Scientist: The target is the UPF0291 protein lin0497 from Listeria innocua serovar 6a: MKLLLKNINELAAKQKSEGLTAFEKERQAALRQEYLKKIRGTVQDNLHHVTIIDPLGDDVTPKKLKEIQAELRG

The starting binder is an antibody Fv: VH: QVQLVQSGAEVKKPGSSVKVSCKASGGSFRDYTISWVRQAPGQGLEYLGYIDPAFGITRYNQKFKGRVTITADKSTSTAYMELSSLRSEDTAVYYCARTDVGTPGRPSDFYWGQGTMVTVSS VL: DVVMTQSPLSLPVTLGQPASISCRSSQSLLDSNGNNQLYWFQQRPGQSPRRLIYKASNRFSGVPDRFSGSGSGTDFTLKISRVEAEDVGVYYCMQHIQTPLTFGQGTKLEIK

In silico complex, binder last:
């Protein structure tokens, strides 16, 4: 994660100050996709443990979150 | 000091394959890409494709789709280009080229290997 | 693909005189930061290409200051202020805005 963010931040800084070549744009796209993949995985790992319970003891976990949790249970 | 050293000249028959190596020295293999460019006798420069070994990116010029394979071995800092189903029009000098990538304040340098002559004759 | 067109294709020049080579692209080479992703290379007889200019106007390290690049968007120029005998060879422009990388046809500079 640290090295991934370092590489993303370096290319973003270079893009702002100097622009990127075609090959640097390809690397940037690949790094961003890898970052998004790791973020989605981290969110999914945390979300399968989340249940929202109201004061009456009812499960009010949003439907979209329950669908994601059911999918992760494989 | 950056050096790109390519493998020696090759003579091949039509229908066969050739694999040219490009060993990079100087700097970290992680900080650059290797591209491949050829030059037929008396002709201009033609791009084949490139590899970014640090991130597993390989791209090919669609003109050569299915015939070109570019790989790299990070432990030896060596890139390879394999061209299959050779034809006489593939006779050319094949160059590898290094482009530095990624660091702010550093120009994207561009270094050429010495070239490898590949002759395809029946 | 971006088409790169050079002119002239053959350029005989008297020693000590200036030389100018034109390169045009079929589409803009400006990136989102306003930098032109245009390179110039020199290929002396019997040698591999050697880097000269990046981003249209910046000389690579070790390139003599008699070489200069200019232009923006789709029209670019390489100039040699005073041609020397060692400048004989073929000059190529190349775009690095998108893949596949594409080159001009080359301009052969000769001493007349």
């Amino acid at each position: 994660m640290k090295l991934l963010l370092k590489n993303i931040n370096e290319l973003a800084a270079k893009q702002k100050s100097e622009g990127l070549t075609a090959f640097e744009k390809e690397r940037q796209a690949a790094l961003r996709q890898e970052y998004l993949k790791k973020i989605r995985g981290t969110v999914q790992d945390n979300l399968h443990h989340v249940t929202i319970i109201d004061p009456l003891g009812d499960d009010v976990t949003p439907k979209k979150l329950k669908e994601i949790q059911a999918e992760l249970r494989g | 000091q950056v050096q790109l050293v390519q493998s020696g000249a090759e003579v091949k028959k039509p229908g066969s394959s050739v694999k040219v190596s490009c060993k990079a020295s100087g700097g970290s293999f992680r900080d650059y890409t290797i591209s491949w460019v050829r030059q037929a006798p008396g002709q201009g420069l033609e791009y084949l494709g490139y590899i970014d070994p640090a991130f597993g990116i390989t791209r090919y010029n669609q003109k050569f789709k299915g015939r070109v394979t570019i790989t790299a071995d990070k432990s030896t800092s060596t890139a390879y280009m394999e061209l299959s189903s050779l034809r006489s029009e593939d006779t050319a000098v094949y160059y590898c080229a290094r482009t530095d990538v990624g660091t702010p304040g550093r120009p994207s340098d561009f270094y050429w290997g010495q070239g490898t002559m590949v002759t395809v004759s029946s | 693909d971006v088409v790169m067109t050079q002119s002239p294709l053959s350029l005989p020049v008297t020693l000590g005189q200036p030389a100018s080579i034109s390169c045009r692209s079929s589409q803009s080479l400006l990136d989102s930061n306003g930098n032109n992703q245009l390179y110039w290379f020199q290929q002396r007889p019997g040698q591999s290409p050697r880097r000269l200019i990046y981003k249209a106007s910046n000389r690579f390290s070790g390139v003599p200051d008699r070489f200069s690049g200019s232009g923006s968007g789709t029209d670019f120029t390489l100039k040699i202020s005073r041609v020397e005998a060692e400048d004989v060879g073929v000059y190529y422009c190349m775009q690095h805005i998108q893949t596949p990388l594409t080159f001009g046809q080359g301009t052969k500079l000769e001493i007349k």

Where do they meet?

Colleague: Around two target helices and their connecting loop. HC and LC mark the binder's heavy and light chains, each numbered sequentially, and unlabelled residues belong to the target. Both chains surround F23, HC D52 and HC R59 form salt bridges with R27 and E26, and the LC hydrogen-bonds to backbone near the loop. Every structure and effect here is computed, with no experimental confirmation.

Scientist: What does HC A54->E do?

Colleague: Predicted affinity is about the same. Either side chain at this CDR-H2 position only grazes R27, so the added acid finds no salt bridge.

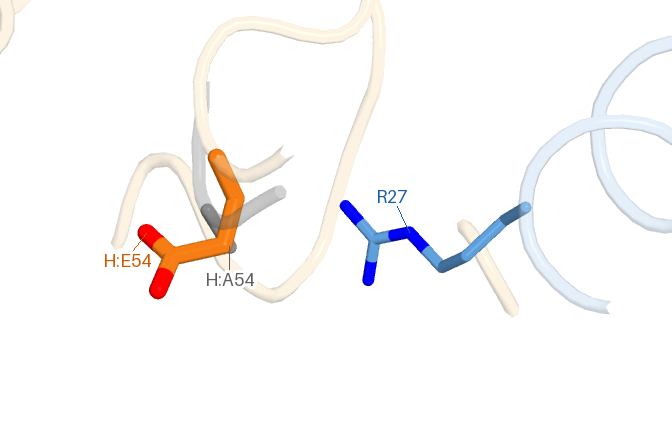
HC A54->E beside R27, with the old side chain gray, the new one orange and the target blue. Here and below, any dashes link polar atoms that lie close in one sampled model; a bond that most other predictions lack is treated as absent in the text.

Scientist: And HC A54->E together with HC Y50->F and HC S108->W?

Colleague: Computed binding holds level. HC F50 keeps the contacts with F23 and E26, suggesting the hydroxyl is dispensable. HC E54 reaches L3, while HC W108 loses the serine's hydrogen bond to K14.

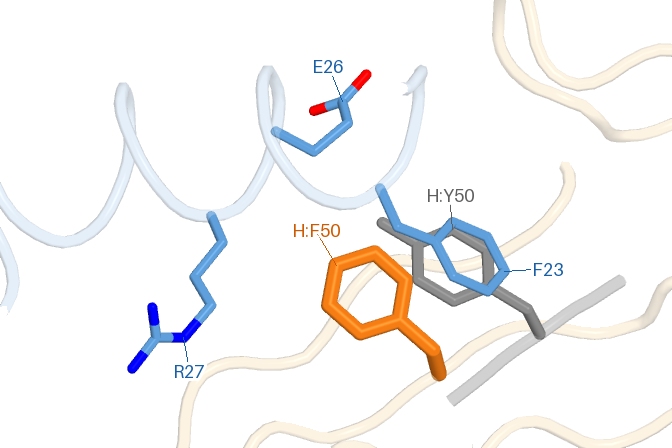
HC Y50->F with F23, E26 and R27.

Scientist: How about HC S108->Y alone?

Colleague: It ties with the baseline. This CDR-H3 residue exchanges its hydrogen bond to K14 for packing against T21, apparently an even trade.

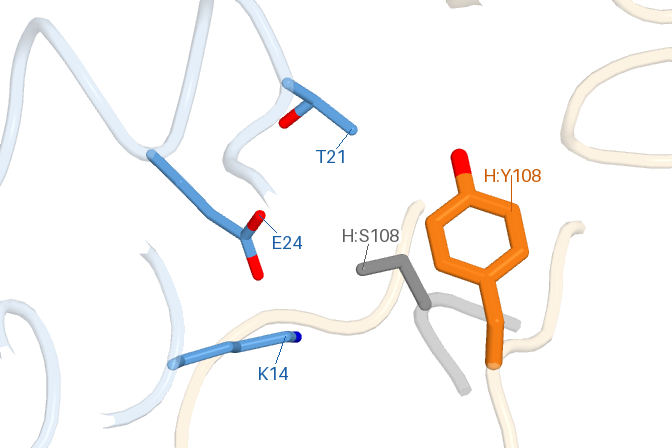
HC S108->Y with K14, T21 and E24.

Scientist: What about HC A54->E, HC G102->Y and LC T99->V?

Colleague: This variant is predicted to bind more weakly, and it cannot be placed reliably on the target. HC G102 normally bonds to E24 through its backbone, and a tyrosine might crowd that close approach, but the substitution is not isolated.

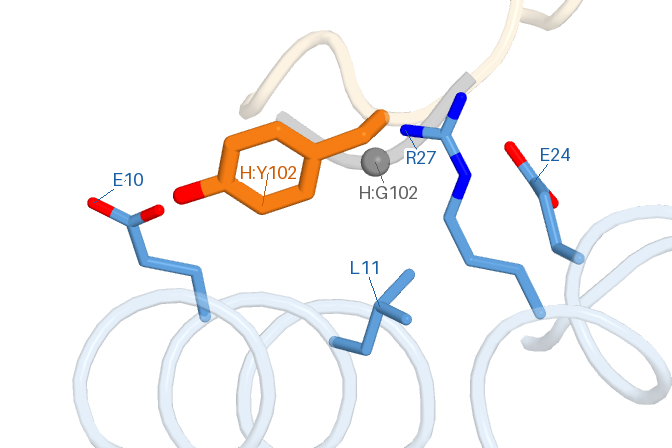
HC G102->Y with E10, L11, E24 and R27.

Scientist: What happens with LC Q98->E?

Colleague: Predicted affinity hardly moves. This CDR-L3 residue just brushes A22, whether amide or acid.

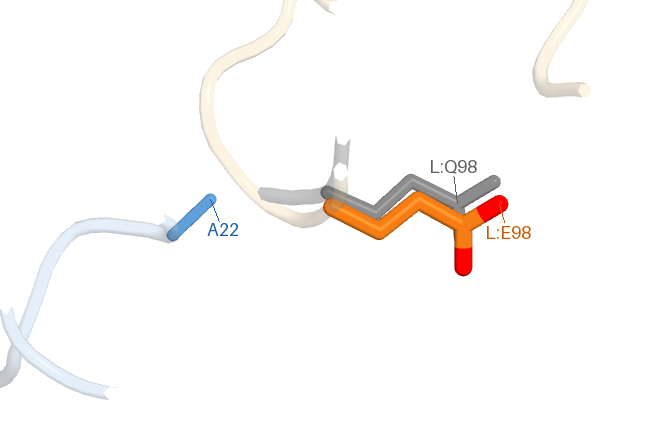
LC Q98->E beside A22.

Scientist: And HC R59->L with HC T99->Y?

Colleague: The score is essentially unchanged. HC L59 lies against E26 without the arginine's salt bridge, while HC Y99 reaches T21. New polar contacts from HC D31 and HC T33 to R27 may compensate.

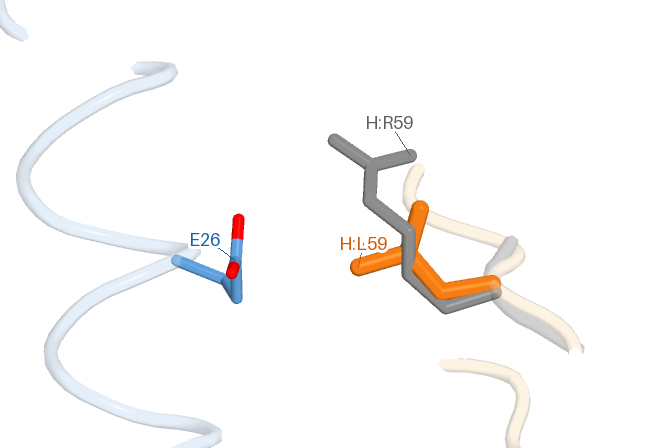
HC R59->L beside E26.

Scientist: How does HC F55->D fare?

Colleague: Predicted affinity decreases, and no dependable pose emerges. The original CDR-H2 ring rests against R27 and L31. A short, charged aspartate probably cannot cover that leucine or the arginine's hydrocarbon stem.

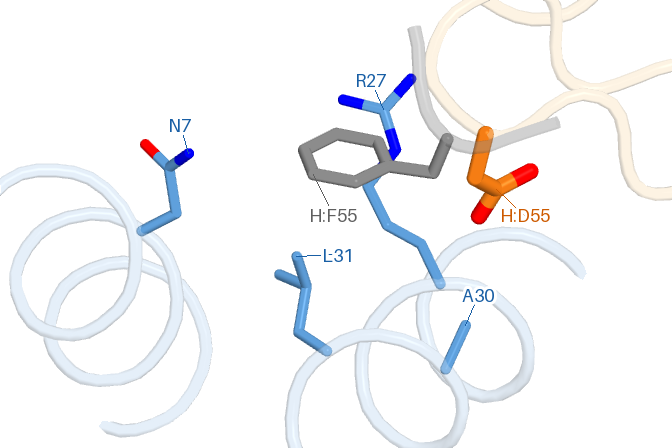
HC F55->D with N7, R27, A30 and L31.

Scientist: What about HC T33->V, HC G102->Y and LC H96->A?

Colleague: Computed binding goes down, and the pose is too uncertain to read. Originally, HC T33 touches F23 and LC H96 spans T21, A22 and F23. Both variants containing HC G102->Y lose ground, which casts suspicion on it without proving it responsible.

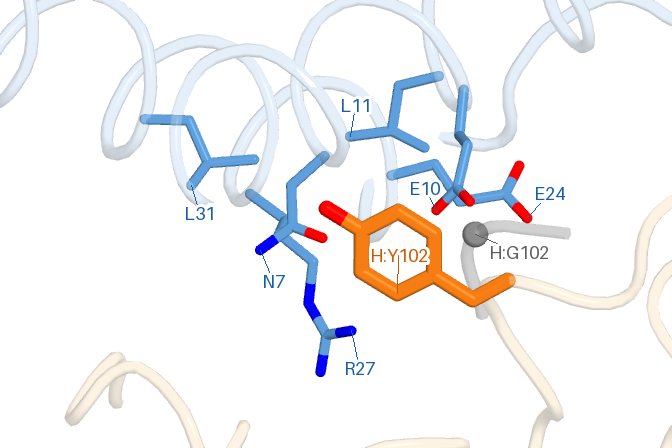
HC G102->Y amid N7, E10, L11, E24, R27 and L31.

Scientist: And HC R59->H by itself?

Colleague: It is level with the baseline. Histidine gives up the salt bridge and scarcely reaches E26, while CDR-H3 adds contacts with A13 and K14. That bridge appears replaceable.

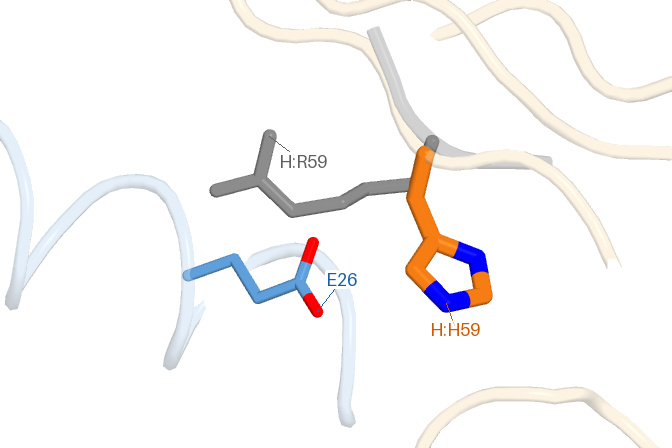
HC R59->H beside E26.

Scientist: What do HC T103->S and LC Q37->W do?

Colleague: Predicted affinity increases slightly, and this becomes the baseline. In CDR-L1, LC Q37 touches only T21, whereas the broad tryptophan ring covers G19, L20 and T21 in the target's loop. HC 103 stays marginal to K14, so the ring is the likelier contributor, though the two change together.

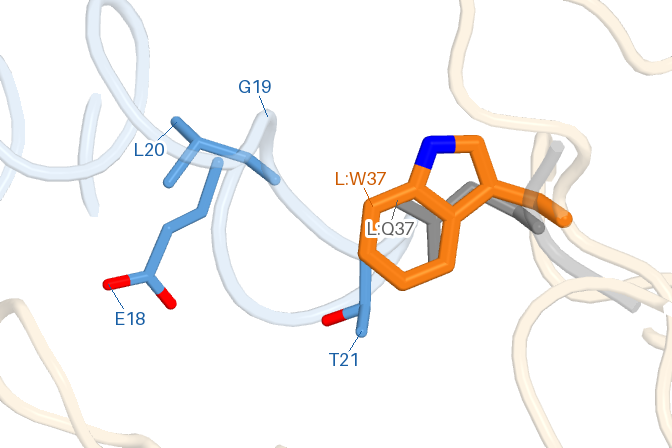
LC Q37->W with E18, G19, L20 and T21.

Scientist: How about HC T33->V, LC H96->D and LC T99->L?

Colleague: The variant is slightly superior by the score, and all three carry forward. HC V33 stays against F23. LC D96 loses the histidine's packing but keeps its hydrogen bonds to the A22 backbone. LC L99 extends beyond F23 to A22 and E26. More nonpolar surroundings plausibly suit F23, but no single substitution can take the credit.

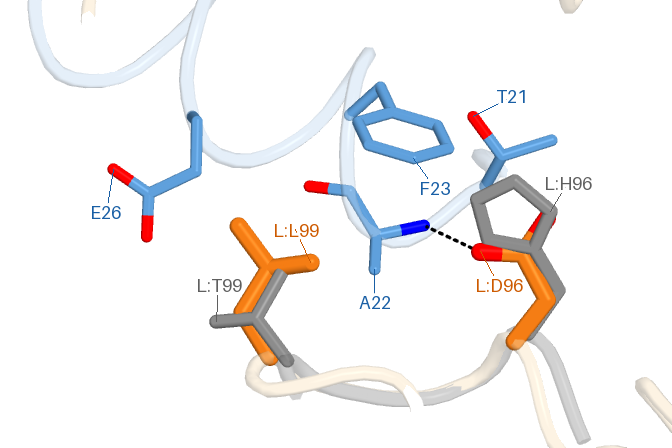
LC H96->D and LC T99->L with T21, A22, F23 and E26.

Scientist: And HC T99->V, LC W37->I and LC L101->F?

Colleague: Computed binding goes down slightly, so the baseline stands. HC 99 and LC 101 still meet F23, but LC I37 retains only T21, uncovering G19 and L20. That fits a benefit from covering the loop, although the other substitutions may matter.

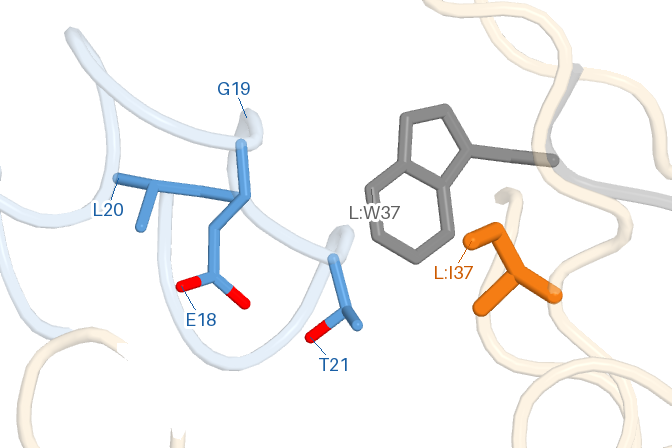
LC W37->I with E18, G19, L20 and T21.

Scientist: What does HC P107->R do?

Colleague: It leaves predicted affinity about where it is. Neither proline nor arginine holds a steady target contact from this part of CDR-H3.

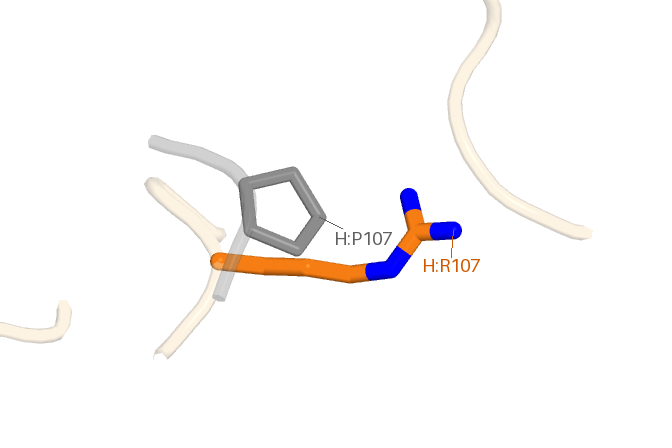
HC P107->R, with no target residue close enough to draw.

Scientist: And LC L30->V?

Colleague: There is no appreciable change in computed binding. This CDR-L1 side chain does not consistently touch the target at either length.

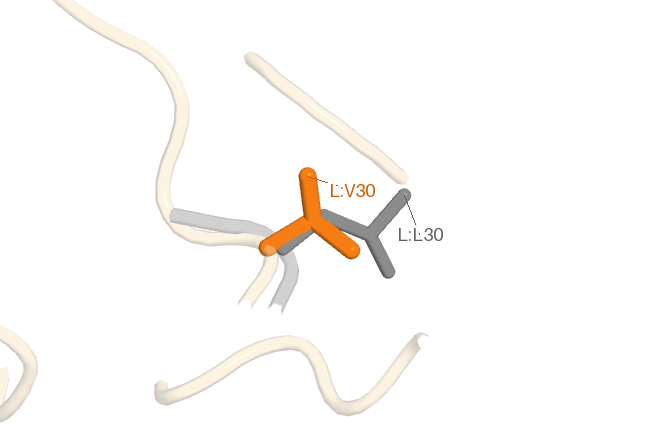
LC L30->V, with no target residue in range.

Scientist: What about HC V33->Y?

Colleague: It is predicted to bind more weakly. Valine at this CDR-H1 position touches only F23, while tyrosine also reaches E24 and R27, yet HC V101 loses its contact with E24. The ring may crowd CDR-H3, so touching more residues need not mean a better fit.

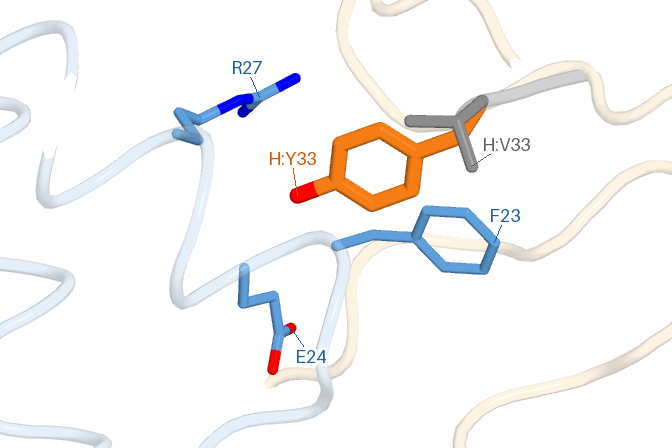
HC V33->Y with F23, E24 and R27.

Scientist: How do HC S28->T, HC T58->I and HC P107->R fare together?

Colleague: They roughly match the baseline's score. All sit in CDRs, but none steadily engages the target before or after.

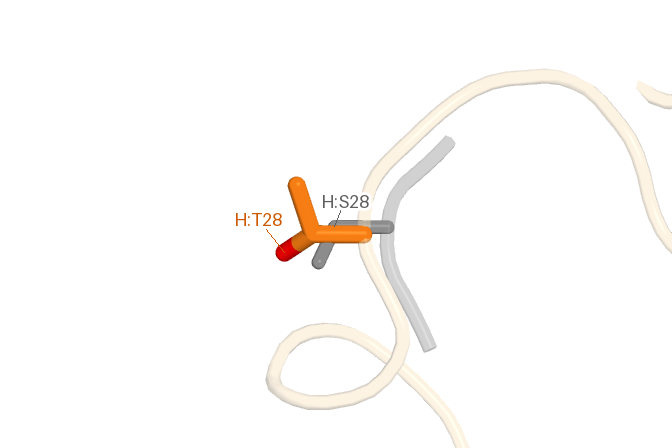
HC S28->T, with no target residue near enough to show.

Scientist: And HC Y50->I?

Colleague: Predicted affinity increases, making this the new baseline. Tyrosine touches F23 and E26, while isoleucine keeps only F23. Its CDR-H2 neighbours adjust: HC D52 settles against F23 and R27, and HC F55 leaves R27 and gains L3. Since phenylalanine here brings no gain in the earlier combination, shedding the bulky ring may be what lets the loop fit better.

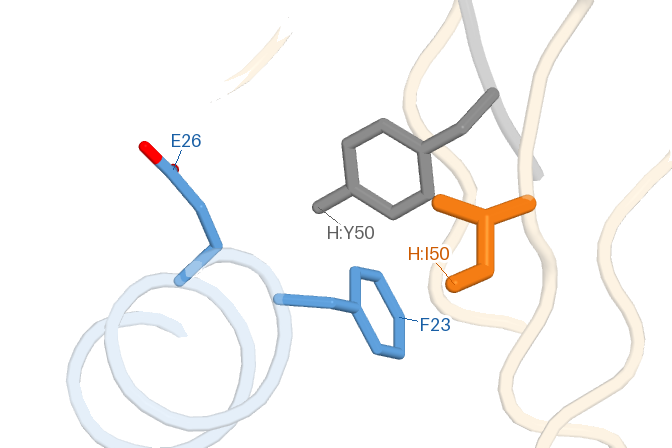
HC Y50->I with F23 and E26.

Scientist: What happens with LC Q98->L?

Colleague: Computed binding stays much the same, so glutamine remains. Leucine only skims A22, as glutamine and glutamate do, which suggests a tolerant edge position.

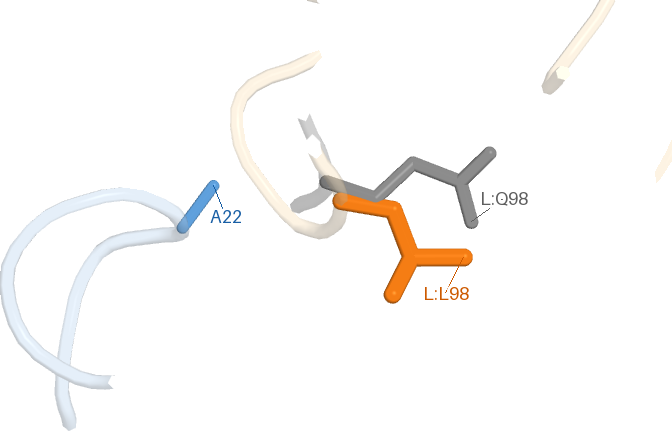
LC Q98->L beside A22.

Scientist: And HC S108->E?

Colleague: It is predicted to bind slightly more tightly and is kept. In this background neither serine nor glutamate has a steady target contact. HC S103 gains a hydrogen bond to E10, but that also appears with LC Q98->L without benefit, so the contacts do not explain the gain.

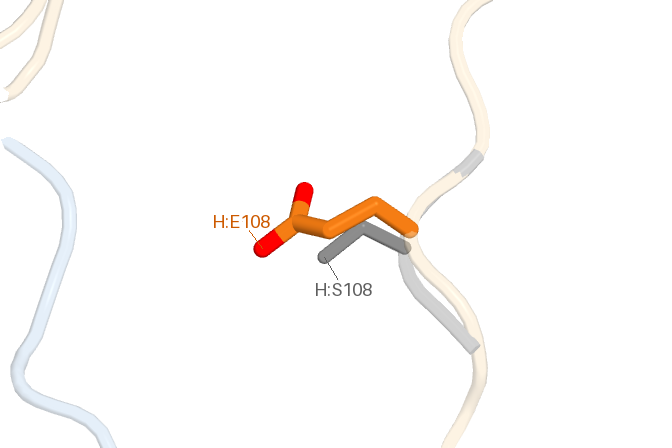
HC S108->E, with no target residue close enough to appear.

Scientist: Which design is best overall?

Colleague: The one carrying HC T33->V, HC Y50->I, HC T103->S, HC S108->E, LC Q37->W, LC H96->D and LC T99->L. It is far superior to the start by the score, with moderate confidence in its predicted interface.

Its sequence is: VH: QVQLVQSGAEVKKPGSSVKVSCKASGGSFRDYVISWVRQAPGQGLEYLGIIDPAFGITRYNQKFKGRVTITADKSTSTAYMELSSLRSEDTAVYYCARTDVGSPGRPEDFYWGQGTMVTVSS VL: DVVMTQSPLSLPVTLGQPASISCRSSQSLLDSNGNNWLYWFQQRPGQSPRRLIYKASNRFSGVPDRFSGSGSGTDFTLKISRVEAEDVGVYYCMQDIQLPLTFGQGTKLEIK

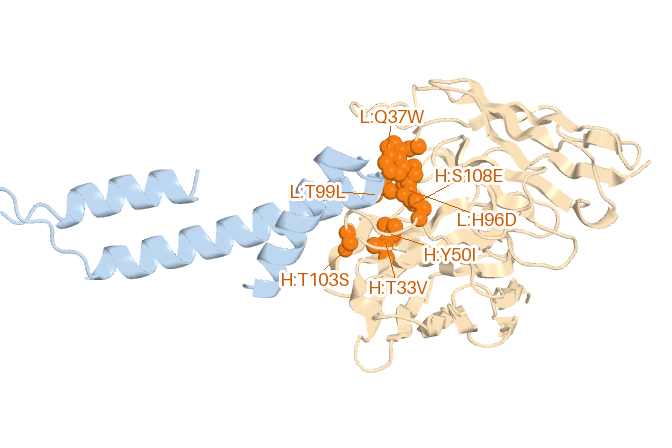
The final complex, with the target pale blue, the binder pale orange and side chains that differ from the start as orange spheres.

Scientist: So what does this target want from a binder?

Colleague: The predictions favor aliphatic side chains around F23, with valine at HC 33, isoleucine at HC 50 and leucine at LC 99, though only the isoleucine's gain is isolated. They favor aromatic rings on the flanks, where LC W37 covers G19 to T21 and HC F55 lies against L3, L4, N7 and L31.

Polar contacts persist around that core. HC D52 pairs with R27, the backbones of HC G102 and HC G105 bond to E24 and E18, and LC N33, LC N35 and LC D96 bond to target backbone. The salt bridge from HC R59 seems less important, and HC 54, HC 107 and LC 98 offer little with the residues tried.

The predictions argue against a bulky ring at HC 33 and an acid at HC 55 and, less certainly, against shrinking LC W37 or putting a large side chain in place of HC G102.